# Fitting a minibinder to a Thermotoga sigma-70 domain

The surface this binder covers is a patch of aromatic and aliphatic side chains on the target's helices, bordered by charged residues and an adjoining loop. The target is an RNA polymerase sigma-70 region 2 domain-containing protein from an unclassified Thermotoga, and the 71-residue minibinder meets it with two helices.

Target sequence: MKSRTERNELFMKYIPLMRSTASRFWKKYKKKIMSYEDLYQTICYLFLYAYELWDPERGKFGPHLKNVLEYKLKAMMKGEKAPRSKEYPFSFLKPKYTLKEEVG

Starting binder: MTFKEILDPIKEIASIFLKASKGNPKDAKILKIILKNNIERVKRHSDLISDKEAKEAIKFFKELLKEVEKQ

Co-folded model of the target and the binder:
């Protein structure tokens, strides 16, 4: 039973997790990241992505969100051509850590 | 996902975050910076969407910036 009202309530509920995730990734990957605020916006985008993928019948949203944030952010940090990175014009990574080294 | 396709989620995030920032100075400060950055990114990439869509997006983010500054 998914709705915009429920999504927005879950967003408010999980702000502490999103802040904690932002702080951890900022501390670890600061040299690659454009700004803290760009990282935070990407995490909020990943929240929307997680909510769209979430199946309430398979589990609770909290653990699902936590897993999506960790997995997607780590993939983006590794530069493993996270499927959406070159299609995401609001990237939080500095240009030299994007697809620049990819041979076309 | 194109620039056009990503703008709707980004606008939606800004709207949700505006409500979440109410009474929270740290979140309000973060949101102000996000909104300013989004305006600049729309201007920088304005050739990827129509002039109308660019103007509408910039207006939308500027209106939210006004709202968060009233808090």
């Amino acid at each position: 039973m998914k709705s915009r009202t429920e999504r927005n309530e879950l967003f408010m509920k999980y702000i502490p997790l999103m802040r904690s995730t932002a702080s951890r990734f900022w501390k670890k990957y600061k040299k690659k990241i454009m700004s803290y605020e760009d990282l935070y916006q990407t995490i909020c985008y990943l929240f929307l992505y997680a909510y769209e993928l979430w199946d309430p019948e398979r589990g609770k949203f909290g653990p699902h969100l936590k897993n999506v944030l960790e997995y997607k952010l780590k993939a983006m940090m590794k530069g493993e051509k996270a499927p959406r990175s070159k299609e995401y014009p609001f990237s939080f990574l500095k240009p030299k850590y994007t697809l620049k080294e990819e041979v076309g | 996902m194109t620039f056009k396709e990503i703008l709707d989620p980004i606008k939606e995030i800004a709207s949700i975050f505006l409500k979440a920032s109410k009474g929270n100075p740290k979140d309000a400060k973060i949101l102000k910076i996000i909104l300013k950055n989004n305006i600049e990114r729309v201007k920088r990439h304005s050739d990827l969407i129509s002039d109308k869509e660019a103007k509408e997006a910039i207006k939308f983010f500027k209106e939210l910036l006004k709202e968060v500054e009233k808090q």

All structures and binding outcomes here are computer predictions, with no laboratory measurement behind them. Each mutant carries one substitution and is compared with the parent, the best design so far.

## Around the aromatic patch

What does a polar side chain do beside two tyrosines? I30Q replaces the binder's Ile30, which rests on target Tyr36 and Tyr40. The mutant underperforms badly in silico. Glutamine only grazes target Arg19 and Tyr40, probably giving up useful nonpolar cover for the rings.

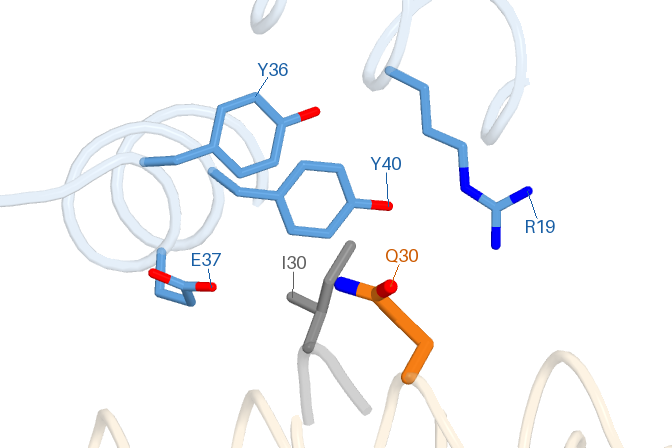
I30Q near target Arg19, Tyr36 and Tyr40, with the old side chain gray, the new one orange and target residues blue. Here and below, any dashes link polar atoms that lie close in one sampled model; the text goes by what most predictions agree on, which may be fewer bonds.

How does a ring fare at position 13? I13F swaps out an isoleucine nestled against target Cys44, Tyr45 and Leu48. This is predicted to diminish binding sharply. The pose shifts, and phenylalanine meets target Arg7, Phe11, Phe47 and Leu48, suggesting it cannot fit the original spot.

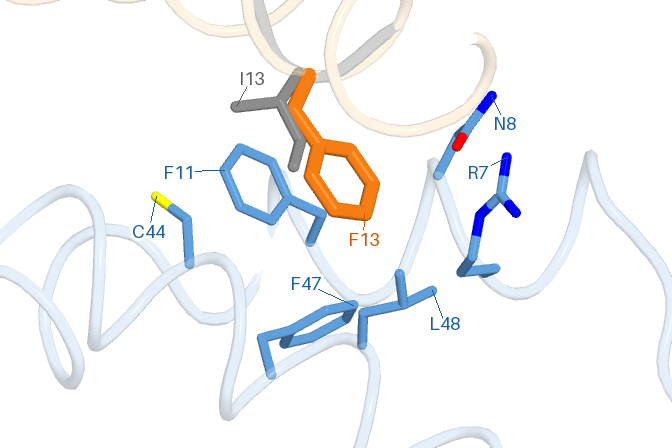
I13F near target Arg7, Phe11, Phe47 and Leu48, with the old binder laid onto the new pose.

What difference does a hydroxyl make? F17Y adds one to the binder's Phe17, which lies against target Tyr40. The mutant outperforms in silico and becomes the parent. Tyrosine keeps that contact and also reaches target Phe11 and Ile15, so broader packing may explain the gain.

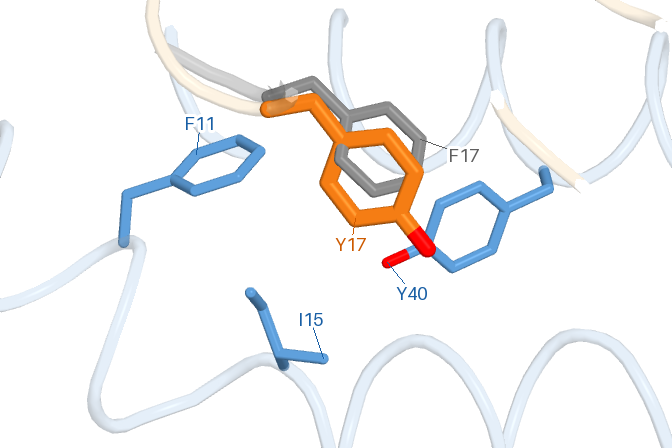
F17Y with target Phe11, Ile15 and Tyr40.

Does branching matter at position 10? I10L reshapes a side chain touching target Gln41 and Phe90. It is predicted to boost binding and is carried forward. Leucine has the same partners, while binder Phe3 and Leu7 lose contact with target Phe90, so the contacts leave the gain unexplained.

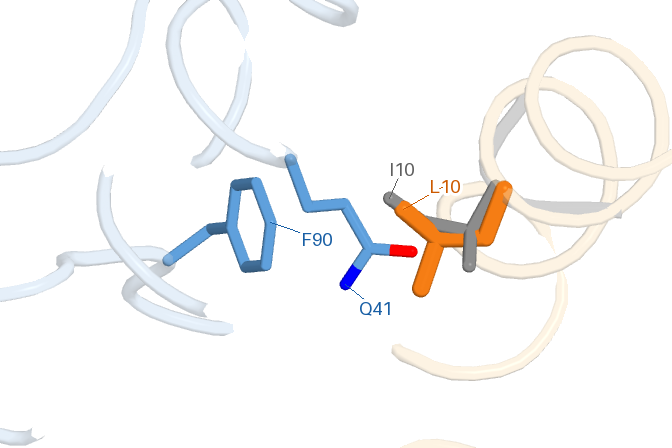
I10L with target Gln41 and Phe90.

## The binder's N-terminal end

What happens with a greasier residue at position 2? T2I replaces a threonine that has a backbone hydrogen bond to target Glu87. The mutant underperforms in silico. Isoleucine leans on target Lys86 instead, and its extra bulk may sit awkwardly beside this charged loop.

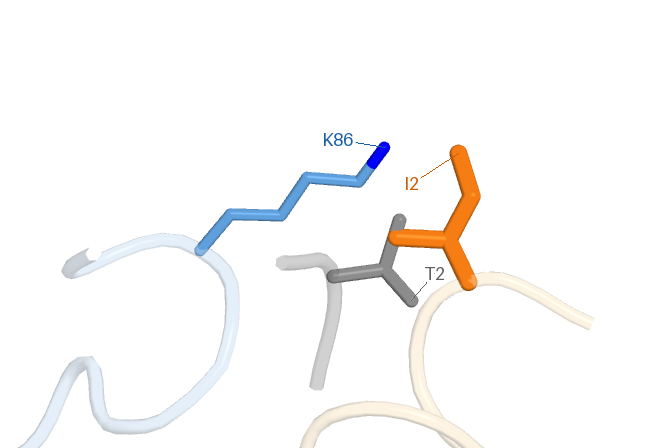
T2I beside target Lys86, with the old binder laid onto the new pose.

Can a flexible chain stand in for a ring? F3M changes the binder's Phe3, which now rests on target Tyr88. Predicted binding diminishes. Methionine touches target Pro89 instead, hinting that the ring-to-ring contact is worth keeping.

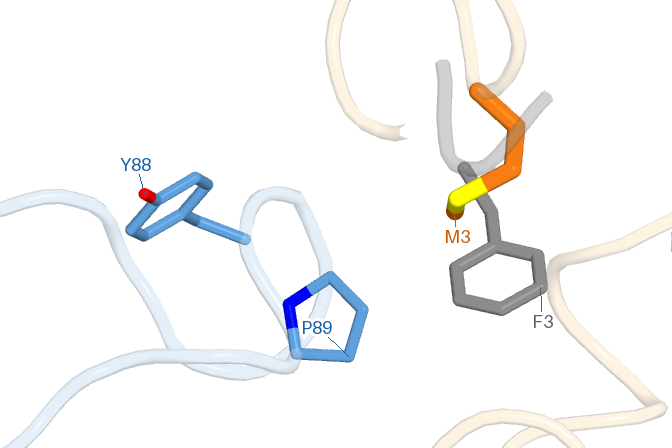
F3M with target Tyr88 and Pro89.

How about exchanging the proline in the first helix? P9I alters a residue in contact with target Tyr45. This mutant outperforms in silico and takes over as parent. Isoleucine touches the same tyrosine; it may cover the ring better, and it restores a backbone NH that could steady the helix.

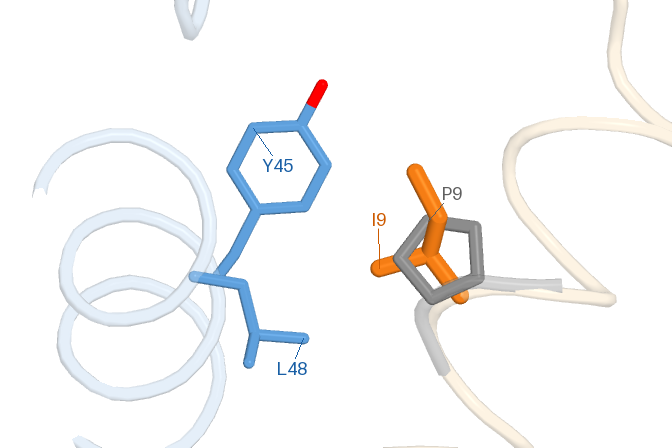
P9I with target Tyr45 and Leu48.

## The polar rim and its neighbors

Does the length of an acid matter? E12D shortens the binder's Glu12, which forms salt bridges with target Arg4 and Arg7. The mutant performs about as well in silico, and the parent stays. Aspartate keeps both bridges, so charge seems to count for more than reach.

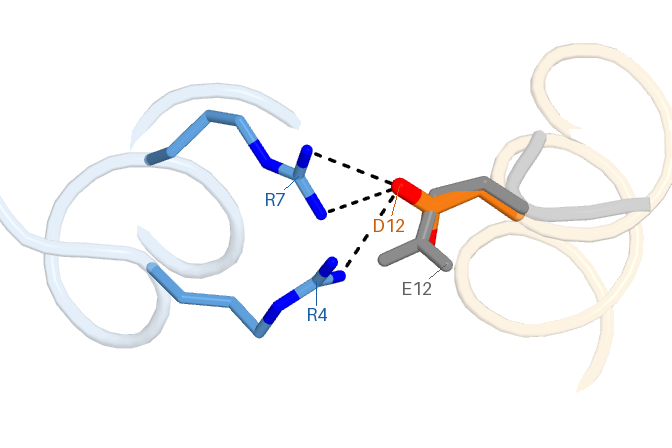
E12D with target Arg4 and Arg7.

What about a residue on the fringe? N37T replaces an asparagine that only brushes target Ser35, Glu37 and Asp38. The substitution is predicted to diminish binding greatly. Threonine makes similarly faint contacts, with target Glu37, Asp38 and Gln41, which do not account for the drop.

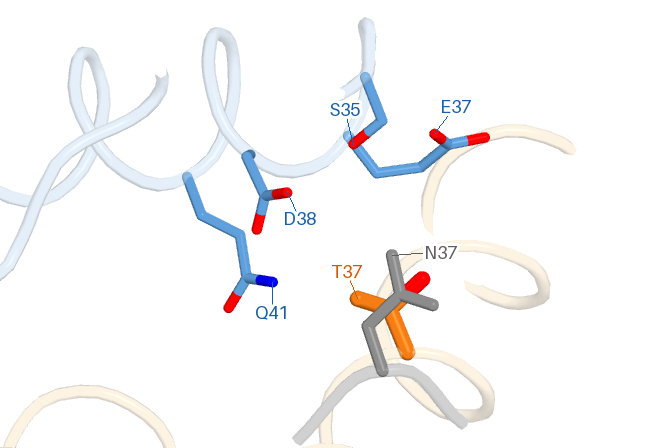
N37T near target Ser35, Glu37, Asp38 and Gln41.

How does an acid fare at position 16? I16D replaces an isoleucine lying against target Asn8 and Phe11. It underperforms by a wide margin in silico. Aspartate bridges to target Arg4 and Arg7 and still touches Phe11, but the binder's N-terminal backbone bonds to the target loop disappear. The new salt bridges apparently cannot replace a well-fitted nonpolar side chain.

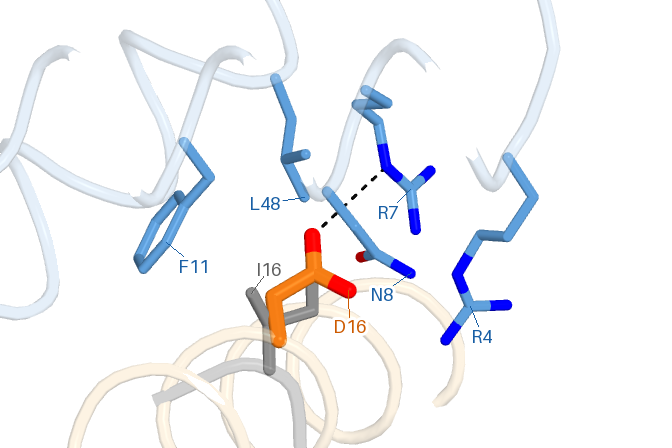
I16D with target Arg4, Arg7, Asn8 and Phe11.

## The target loop and the helix faces

Is a compact side chain enough at position 3? F3V removes the binder ring that meets target Tyr88. The mutant underperforms in silico. Valine finds no steady partner, and binder Met1 and Thr2 lose their backbone bonds to the loop. As with methionine, the missing ring is a likely cause.

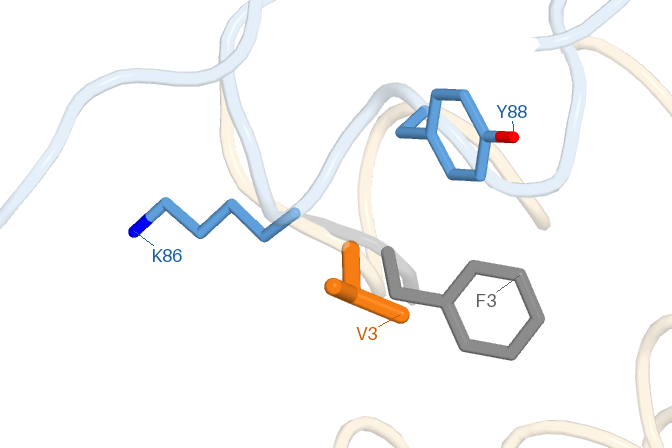
F3V near target Lys86 and Tyr88.

What does a charge do at position 20? A20D replaces an alanine that sits against target Met12. Predicted binding diminishes steeply. The mutant has no reliable pose, plausibly because a larger, charged group is unwelcome against methionine.

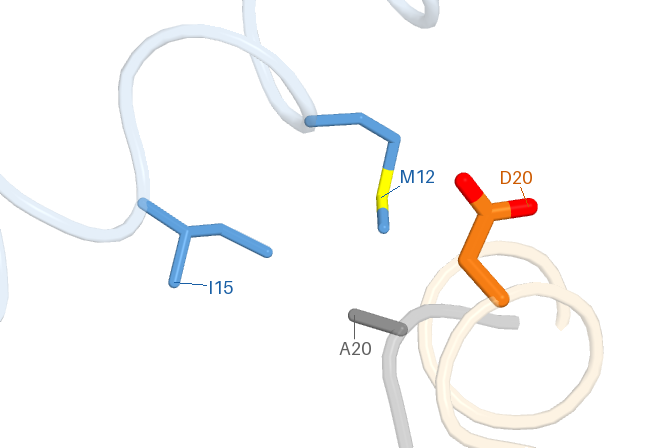
A20D with target Met12 and Ile15.

How does an amide compare with a ring? N38Y changes the binder's Asn38, which hydrogen-bonds to target Gln41. The mutant falls far short of the parent in silico. Its placement on the target is uncertain, and tyrosine may be too large to preserve that polar pairing.

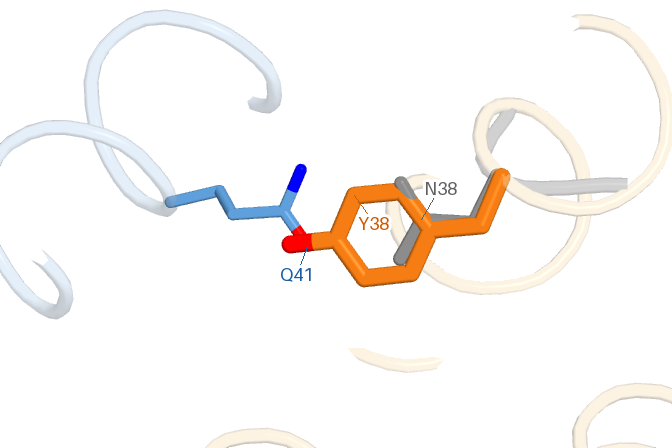
N38Y beside target Gln41, with the mutant laid onto the parent's pose.

And a ring in place of a charge? R41Y replaces the binder's Arg41, the salt-bridge partner of target Asp38. This is predicted to diminish binding. Tyrosine only skims target Phe90, probably a poor trade for the ion pair, and several N-terminal contacts with the loop also go.

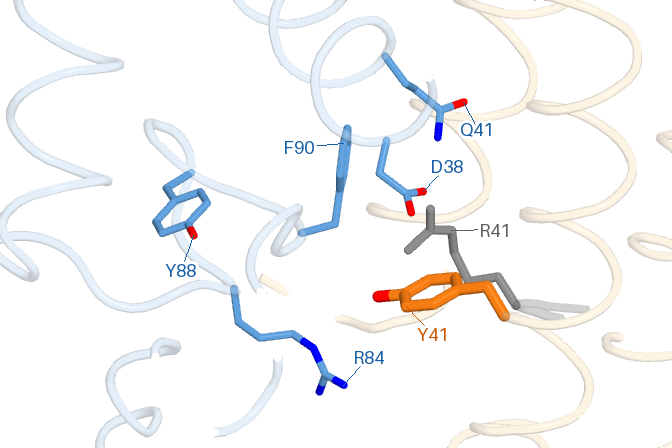
R41Y with target Asp38, Gln41 and Phe90.

Does position 2 depend on its hydroxyl? T2V swaps threonine, with its backbone bond to target Glu87, for a nonpolar residue of similar shape. Predicted binding is essentially unchanged, and the parent is retained. Valine merely brushes target Glu87 and Tyr88, so the bond looks dispensable. Size may explain why isoleucine fared worse, though that was in an earlier parent.

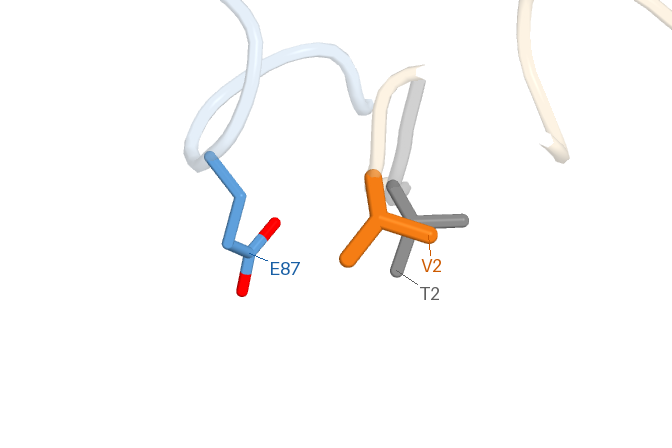
T2V beside target Glu87.

How does an aromatic residue suit position 16? I16Y replaces the binder isoleucine touching target Asn8 and Phe11. The mutant underperforms severely in silico. Tyrosine contacts target Asn8 and Met12 but leaves Phe11. Together with the aspartate result, this suggests a need for a medium-sized nonpolar group.

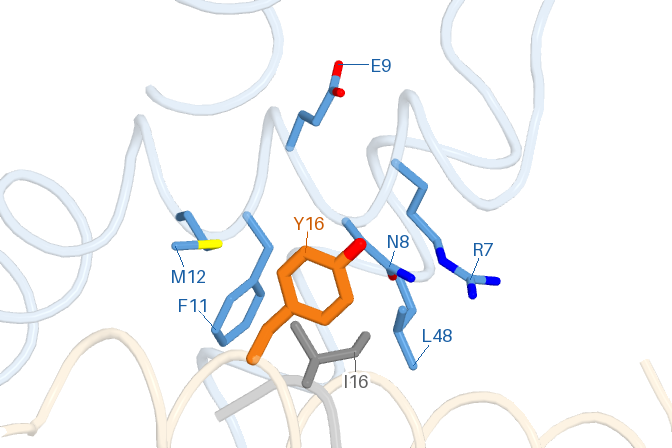
I16Y with target Asn8, Phe11 and Met12.

## Edges and center of the interface

What follows from separating two positive charges? K26Q neutralizes the binder's Lys26, which lies close to target Arg19. It is predicted to diminish binding heavily. Glutamine hardly meets the arginine, and distant contacts with target Glu87 and Tyr45 are lost. Less repulsion would normally help, so the local chemistry offers no explanation.

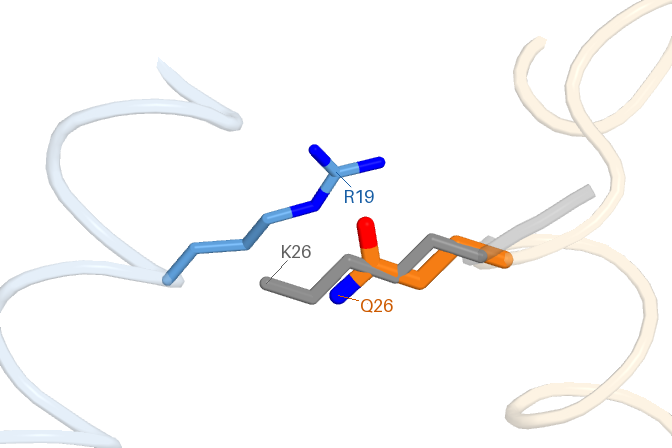
K26Q beside target Arg19.

Does the identity of the first residue matter? M1L replaces a methionine that rests on target Arg84 and forms backbone-to-backbone hydrogen bonds with Arg84 and Tyr88. The mutant matches the parent in silico, near enough, and is not adopted. Leucine keeps all these contacts, as one would expect where the main chain does much of the work.

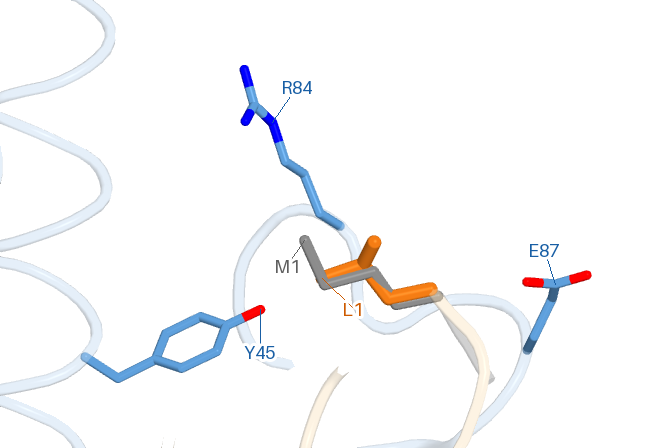
M1L with target Tyr45, Arg84 and Glu87.

How does phenylalanine fare at position 13 in the current parent? I13F again replaces the isoleucine against target Cys44, Tyr45 and Leu48. The mutant underperforms drastically in silico. This time no dependable pose emerges, reinforcing the inference that the site is too tight for a ring.

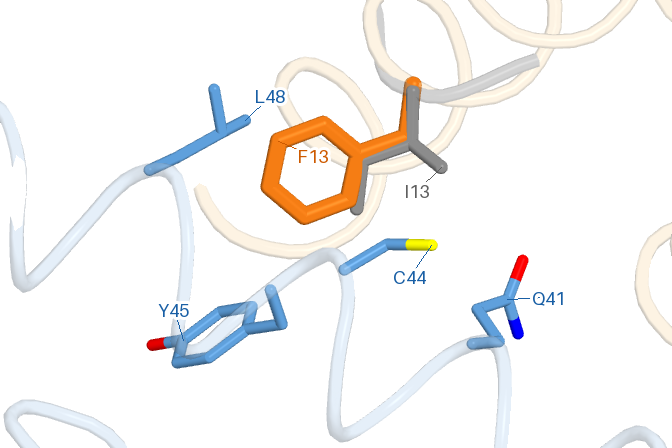
I13F near target Cys44, Tyr45 and Leu48, with the mutant laid onto the parent's pose.

## What this surface asks of a binder

The best design combines F17Y, I10L and P9I. It far outperforms the starting binder in silico, and its interface is predicted with confidence.

Final binder: MTFKEILDILKEIASIYLKASKGNPKDAKILKIILKNNIERVKRHSDLISDKEAKEAIKFFKELLKEVEKQ

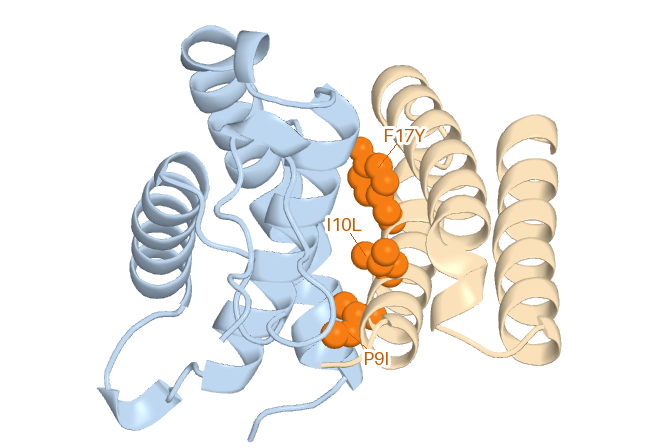
The whole final complex, with the target pale blue, the binder pale orange and the side chains that differ from the start as orange spheres.

The predictions favor a closely fitted nonpolar face on the binder's first helix: Ile9 on target Tyr45, Leu10 on Gln41 and Phe90, Ile13 on Cys44, Tyr45 and Leu48, and Ile16 on Asn8 and Phe11. They favor binder rings in two places, Phe3 against target Tyr88 and Tyr17 against Ile15 and Tyr40. Binder Ala20 appears best left small beside target Met12, and Ile30 nonpolar over target Tyr36 and Tyr40.

Around that core, the computed results support an acid of either length at binder position 12 facing target Arg4 and Arg7, Asn38 paired with target Gln41, and Arg41 paired with target Asp38. Binder Lys26 and Asn37 also seem worth keeping, for reasons the contacts do not reveal. The N-terminus tolerates like-sized replacements along the target loop.

The predictions argue against rings at binder positions 13, 16, 38 and 41, acids at 16 and 20, a polar residue at 30, extra bulk at 2 and loss of the ring at 3.